# A nanobody on a helix-turn-helix surface

An exposed valine sits amid lysines and an arginine on this target, a helix-turn-helix domain protein from Cyanobacteriota. Every structure and outcome here reflects a computed view of the interface, not a bench measurement.

Target: MLIYEAFHNTLKRYDISGKALARVAGVSESLVSQFRHGKKGVTDEMLDNLLQAMQKIAPGARKHFCSLVAGELVEGAGVENAIKEISAEDIPELLMAIARCCKSGESQVLQV

Starting nanobody: QVQLQESGGGLVQPGGSLRLSCAASGSTIINYVLGWYRQDPGKGRELVALIDPDGDADYAGSVKGRFTISRDNAKNTVYLEMSSLKPEDTAVYYCNAILPQGGGTPLSFWGQGTQVTVSS

Co-folded model of the target and the binder:
Amino acid sequence: MLIYEAFHNTLKRYDISGKALARVAGVSESLVSQFRHGKKGVTDEMLDNLLQAMQKIAPGARKHFCSLVAGELVEGAGVENAIKEISAEDIPELLMAIARCCKSGESQVLQV
Amino acid sequence: QVQLQESGGGLVQPGGSLRLSCAASGSTIINYVLGWYRQDPGKGRELVALIDPDGDADYAGSVKGRFTISRDNAKNTVYLEMSSLKPEDTAVYYCNAILPQGGGTPLSFWGQGTQVTVSS
Repeated sequence: MLIYEAFHNTLKRYDISGKALARVAGVSESLVSQFRHGKKGVTDEMLDNLLQAMQKIAPGARKHFCSLVAGELVEGAGVENAIKEISAEDIPELLMAIARCCKSGESQVLQV
Repeated sequence: QVQLQESGGGLVQPGGSLRLSCAASGSTIINYVLGWYRQDPGKGRELVALIDPDGDADYAGSVKGRFTISRDNAKNTVYLEMSSLKPEDTAVYYCNAILPQGGGTPLSFWGQGTQVTVSS
């Protein structure tokens, strides 16, 4: 799931309006709308600010967002249970390559 | 820094109504985003309703049409009017106040909670 899609789905999951998020994060509603619909990107710093605001509005929202992003990588690998023990901090290009390889339904992690 | 005190919880029969109040002290609530949350034992807190400084409200889908959040800045108080109550609404209800920080982590303050029980 793309970053903006995970962001959008998390807002829907927790019933957070774009207006409420913009208010808490101190940004415009237009910025939130353009980002969540994939029309405009945000910097890493801005994404962190939006996620901090989201977490304050709905405890657990940041974890849900991260799980959607990580779940896309693991599900695409077809070996999602094995990869989940490697942890999210291992999202280097190698881990992404493993996920792409496992899209064919293979269960093998490159080297366990 | 704001302190929050909930009141109005209790036992009510299914289909009944209840009004929760949350009195704030230590700071005016005028610039706060205010909310009501609820928590079942062993689970995280769930957003029920949120109201911004302009008075715009958002509701969880499970309570939309039955619950109404409102704020009275002059009394420094936020309310939750609950109607058509169901056993599934049984929970501890928490008041929350979020102060936006403009480019920083928003400040968030919680009350102690008030029990709502919907049962025979």

Numbering is sequential along each chain, with no antibody scheme applied. That valine is target Val24, on a helix with Lys19 and Arg23, and the binder's CDR1 and CDR3 rest against it. CDR3 also reaches a second target helix carrying Gln52, Lys56 and Ile57. Edits always belong to the binder, and each mutant is compared with the reference, the best design so far.

## Around target Val24 and Gln52

Following V33F, D52G, I98K and P106Y, the binder is predicted to bind far less tightly. Binder Val33, Ile98 and Pro106 all meet target Val24 in the reference, while Asp52 pairs with target Lys19. The mutant has no reliable pose. Added bulk, a charge in a nonpolar patch and a missing carboxylate could all contribute.

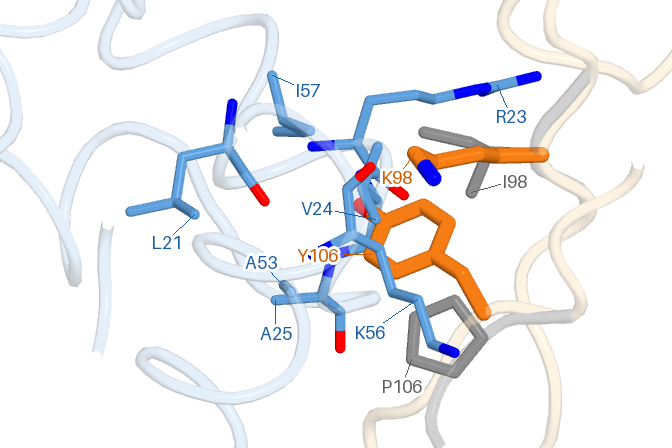
P106Y and I98K laid onto the reference pose near target Val24, Lys56 and Ile57, with old side chains gray, new ones orange and target residues blue. Only one of the repeated predictions is pictured each time, with dashes for its possible hydrogen bonds; the text follows the consensus of the predictions, so the two can differ.

Introduce Y59F and T105L and you get a steep decline in predicted binding, with no settled complex. Binder Tyr59 only grazes target Asp15, while Thr105 hydrogen-bonds to target Gln52. Both edits remove a hydroxyl, but these modest contacts hardly explain so large a drop.

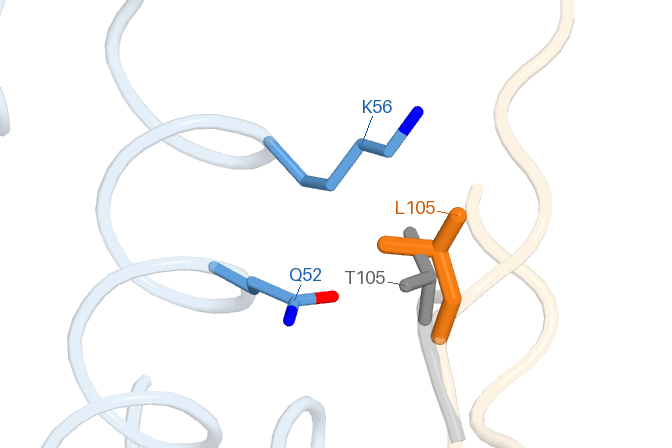
T105L beside target Gln52 and Lys56.

Binding after P53Y, D54E, I98T and P100K is computed to be much weaker, and the pose is uncertain. Binder Pro53 lies against target Arg23, Asp54 skims target Lys19, and Ile98 and Pro100 cover target Val24. Threonine offers less nonpolar surface and lysine brings positive charge to a basic helix, so either may hurt.

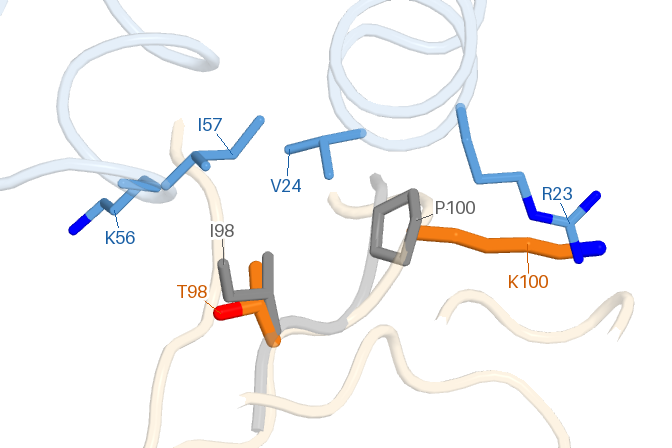
I98T and P100K laid onto the reference pose near target Arg23, Val24, Lys56 and Ile57.

For V33K, D58E, I98L and P100T, the predicted verdict is a badly impaired binder. Three side chains touching target Val24 change together, and binder Asp58, which hydrogen-bonds to target Ser17, gets longer. With no dependable pose, we cannot tell whether the conservative leucine would be tolerated alone.

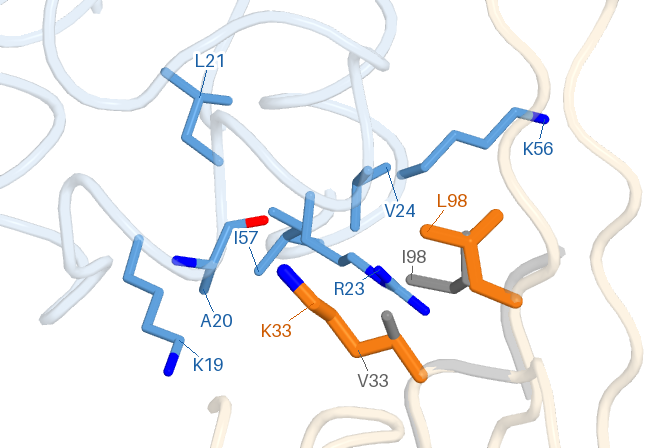
I98L and V33K laid onto the reference pose near target Arg23, Val24 and Ile57.

## The Lys19 and Arg23 helix

The P53K, N96L mutant is expected to bind far less tightly than the reference and finds no clear placement. Binder Pro53 sits against target Arg23, where a long, positive lysine plausibly meets repulsion. Binder Asn96 only brushes target Lys56, though its replacement could matter too.

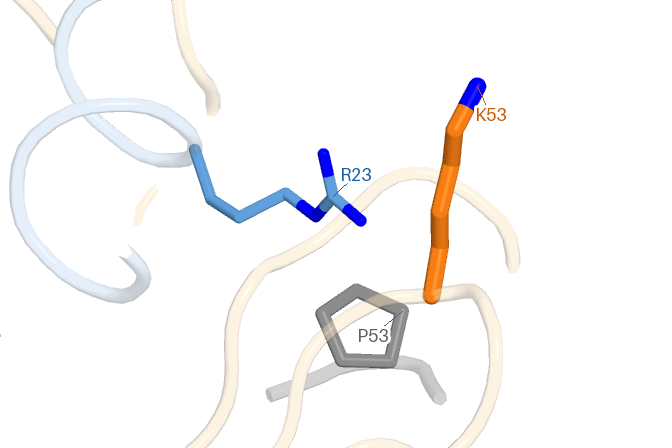
P53K beside target Arg23.

With D56W and Y59G, the binder is predicted to associate less readily. Binder Trp56 lies against target Lys19 and Ala20 but cannot make aspartate's salt bridge to Lys19. Binder Gly59 grazes target Asp15, as tyrosine did. The extra packing may not repay the lost charge, or glycine may loosen CDR2.

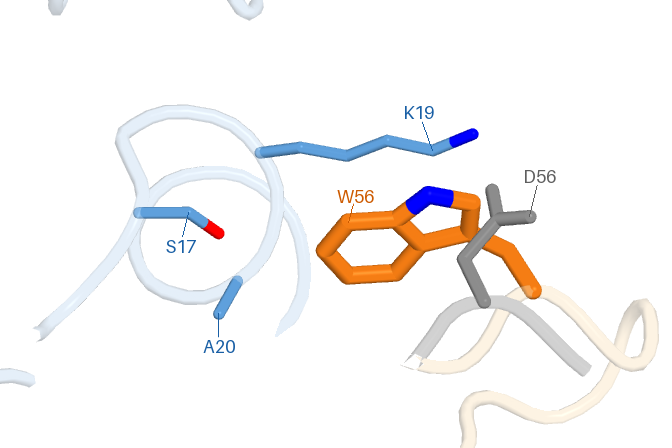
D56W near target Ser17, Lys19 and Ala20.

Following V33F, G103S, T105Q and S108Q, predicted binding is far weaker, without a trustworthy pose. In the reference, binder Val33 meets target Val24, Gly103 skims target Ala25 and Asn49, and Thr105 and Ser108 touch target Gln52 and Lys56 respectively. Every replacement is larger, so crowding is one possible cause.

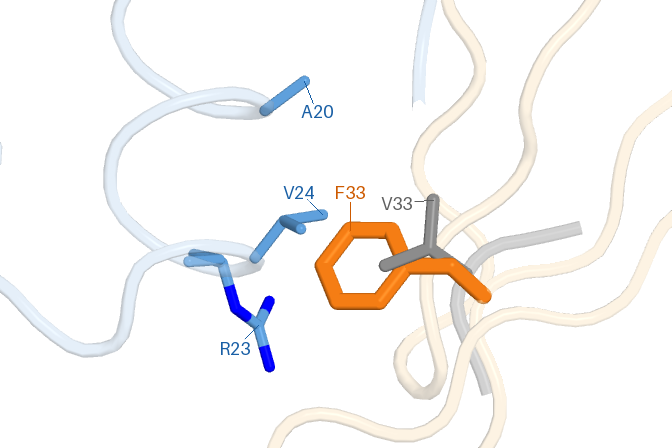
V33F near target Ala20, Arg23 and Val24.

Introduce D52G and P100Y and computed binding falls sharply, leaving the complex ill-defined. Glycine removes binder Asp52's salt bridge to target Lys19, and tyrosine replaces the compact proline against target Val24. Glycine and the loss of proline could also make both loops floppier.

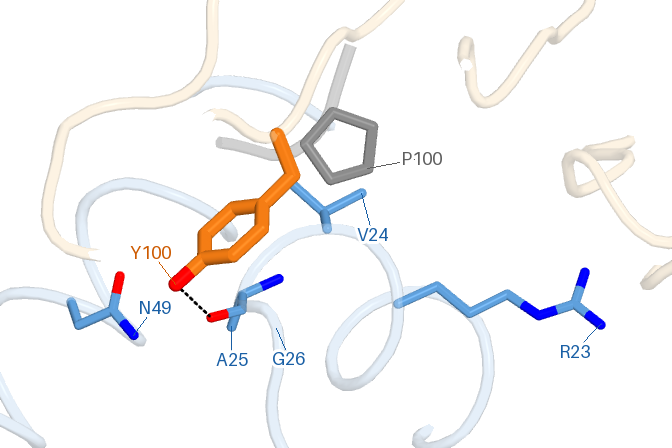
P100Y near target Arg23, Val24 and Ala25.

Binding after P53Y, D54N, P100D and S108N is predicted to be much weaker, with no firm pose. The binder loses the prolines that meet target Arg23 and Val24, a charge near target Lys19, and the serine against target Lys56. Aspartate is probably a poor neighbor for a valine, although nothing isolates that edit.

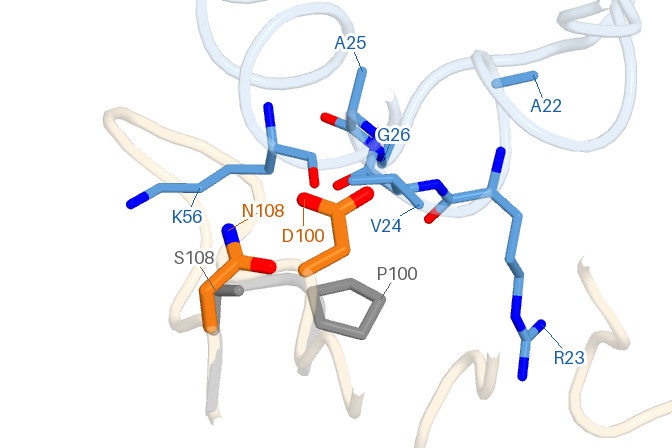
P100D and S108N laid onto the reference pose near target Arg23, Val24 and Lys56.

## The Ser17 loop and the Lys56 side

For L50F, D58E, T105S and P106D, the computed verdict is a severely impaired binder with an uncertain pose. Binder Leu50 lightly touches target Ala20 and Ile57, where phenylalanine may not fit. The other edits alter hydrogen-bond partners of target Ser17 and Gln52 and put a charge where proline meets target Val24 and Lys56.

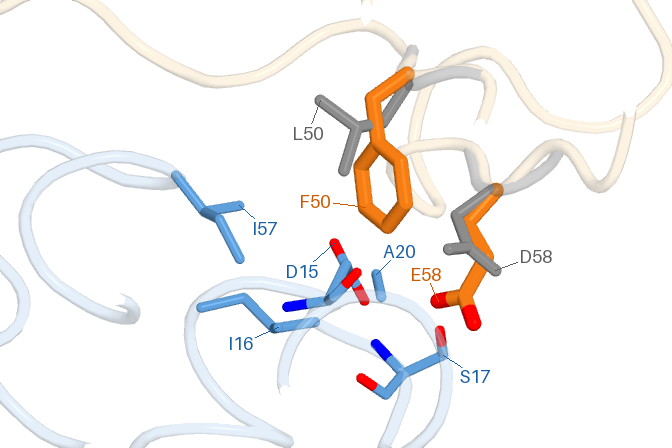
D58E and L50F laid onto the reference pose near target Ser17, Ala20 and Ile57.

The D58S, S108P mutant is expected to bind less tightly than the reference. Binder Ser58 loses aspartate's hydrogen bond to target Ser17, perhaps through shorter reach, while Pro108 still leans on target Lys56. Binder Leu50 now meets target Ile57, and Gln101 gains a backbone hydrogen bond with target Val24. However, binder Pro100 leaves that valine and Thr105 leaves target Gln52.

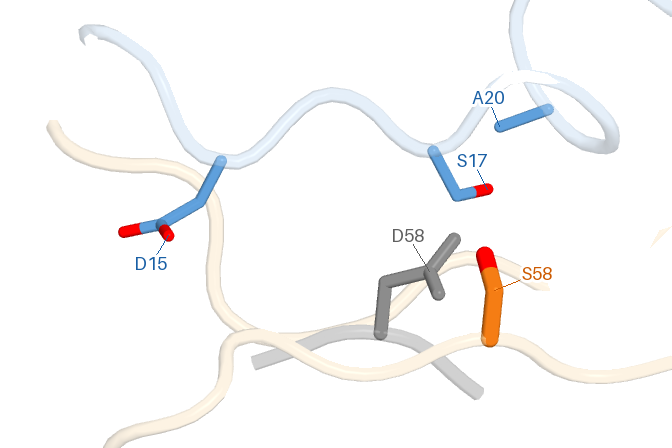
D58S near target Asp15, Ser17 and Ala20.

With D52T, D58N, G103S and P106L, the binder is predicted to associate far less readily and has no reliable placement. CDR2 gives up the carboxylates that engage target Lys19 and Ser17, while CDR3 gains bulk near target Ala25, Val24 and Lys56. Weaker attraction to this basic surface is a reasonable guess.

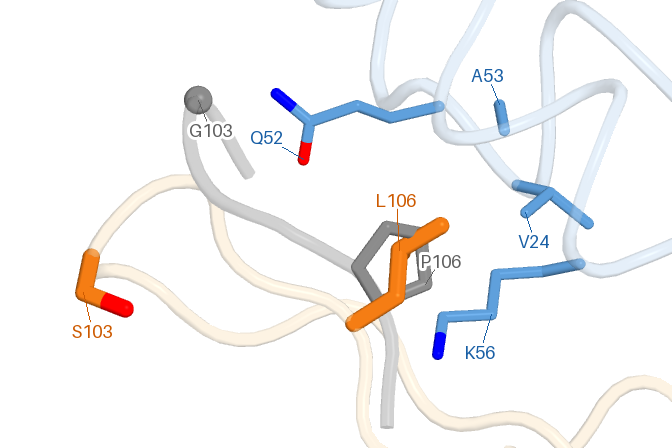
P106L and G103S laid onto the reference pose near target Val24, Gln52 and Lys56.

Following Q101N and S108P, the binder is predicted to bind more tightly, and both edits enter the reference. Binder Gln101 has no steady contact, whereas Asn101 makes a backbone-to-backbone hydrogen bond with target Val24, rests on Ala25, and hydrogen-bonds to Asn49 and Lys56. Binder Pro108 stays against target Lys56, which Leu99's backbone now also engages. The binder loses Thr105's contact with target Gln52 and Asp56's salt bridge.

The shorter amide seems to fit between the target helices. Since S108P also appears in a mutant predicted to be weaker, Asn101 is the likelier contributor, though it is never tested alone.

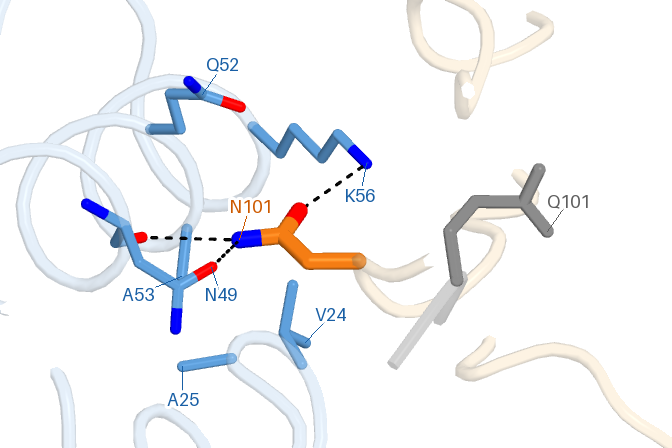
Q101N among target Val24, Ala25, Asn49 and Lys56.

## CDR2 and CDR3 across both helices

Introduce D54S and I98P and predicted binding drops heavily, with no clear pose. In the new reference, binder Asp54 forms a salt bridge with target Arg23, and Ile98 spans target Val24, Lys56 and Ile57. Serine cannot supply the charge, while proline offers less reach and may distort the base of CDR3.

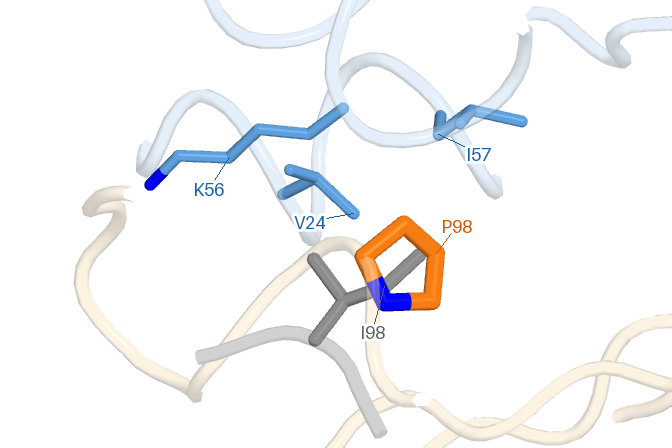
I98P laid onto the reference pose near target Val24, Lys56 and Ile57.

Binding after P53V and P106Q is computed to be stronger, so both edits are kept. Binder Val53 touches target Arg23 more lightly than proline did, and Gln106, like the proline before it, only grazes target Lys56. These contacts do not explain the gain, but removing prolines may let the loops resettle.

Binder Asp56 regains its salt bridge to target Lys19, Pro100 shifts from target Val24 to Arg23, and Asn101 adds a backbone hydrogen bond with that arginine. Binder Asp54's salt bridge and Leu99's hydrogen bond disappear.

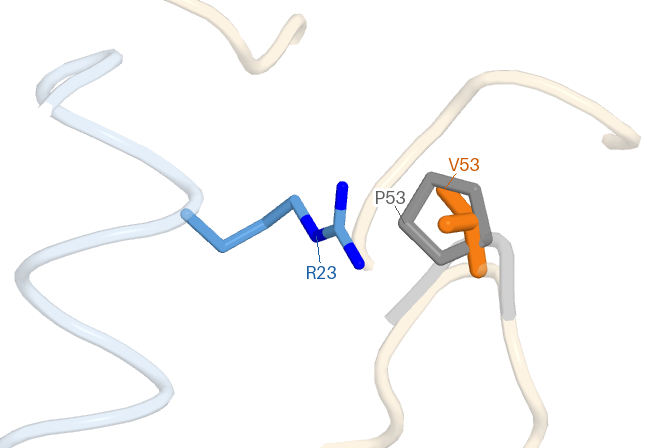
P53V beside target Arg23.

For G102L, G103D, G104N and P108D, the predicted verdict is a greatly impaired binder, lacking a settled pose. Binder Gly102 shares a backbone hydrogen bond with target Val24, Gly103 and Gly104 skim target Lys56, and Pro108 rests against it. Acids near a lysine look attractive, but replacing all three glycines may prevent the turn CDR3 needs.

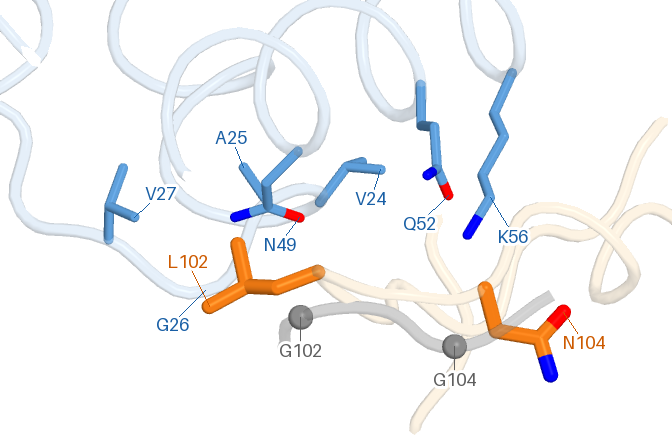
G102L and G104N laid onto the reference pose near target Val24, Gln52 and Lys56.

The D58Q, Y59F, G102S, T105D mutant is expected to bind more tightly and becomes the reference. Binder Gln58 keeps a hydrogen bond to target Ser17 and reaches the backbones of Asp15 and Ser17, plausibly because its long amide can both donate and accept. Binder Ser102 trades glycine's backbone bond with target Val24 for a hydrogen bond to Lys56.

The backbones of binder Gly103 and Gly104 now engage target Lys56 and Gln52 respectively, while Asn101 meets target Gly26 and lets go of Arg23. Binder positions 59 and 105 have no steady contact before or after, and no single edit can take the credit.

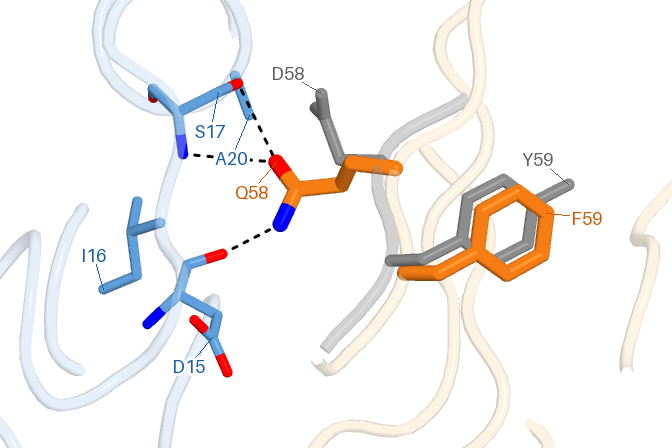
D58Q and Y59F near target Asp15, Ile16, Ser17 and Ala20.

## What this surface asks of a binder

The best design carries P53V, D58Q, Y59F, Q101N, G102S, T105D, P106Q and S108P. It is predicted to bind far better than the starting nanobody, with a confidently modelled interface.

Final sequence: QVQLQESGGGLVQPGGSLRLSCAASGSTIINYVLGWYRQDPGKGRELVALIDVDGDAQFAGSVKGRFTISRDNAKNTVYLEMSSLKPEDTAVYYCNAILPNSGGDQLPFWGQGTQVTVSS

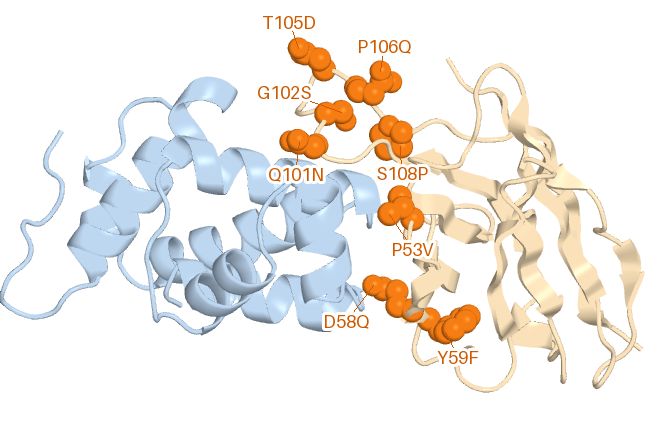
The whole final complex, with the target pale blue, the binder pale orange and side chains that differ from the start as orange spheres.

The predictions favor a nonpolar center, with binder Ile98 against target Val24, Lys56 and Ile57. Framework Tyr37 and Trp110, both unedited, cover target Pro59, and Tyr37 also hydrogen-bonds to the backbone of target Ile57.

They favor acids in CDR2 facing the basic helix. Partners shift between designs, but binder Asp52 ends up with target Arg23, and Asp54 and Asp56 with target Lys19. Compact Val53 and Pro100 flank that arginine, and a long amide at binder position 58 suits the target's Asp15 to Ser17 loop.

In CDR3, they favor small residues that leave the backbone free to hydrogen-bond. Binder Asn101 engages target Val24 and Gly104 engages target Gln52, while Ser102, Gly103, Gln106 and Pro108 gather around target Lys56.

The predictions argue against stripping the acids at binder positions 52, 54 and 56, putting aromatics or lysine at 33, 53 or 100, replacing Ile98, or filling the glycine turn with larger side chains. All of these changes come bundled with other edits, so treat them as cautions rather than isolated effects.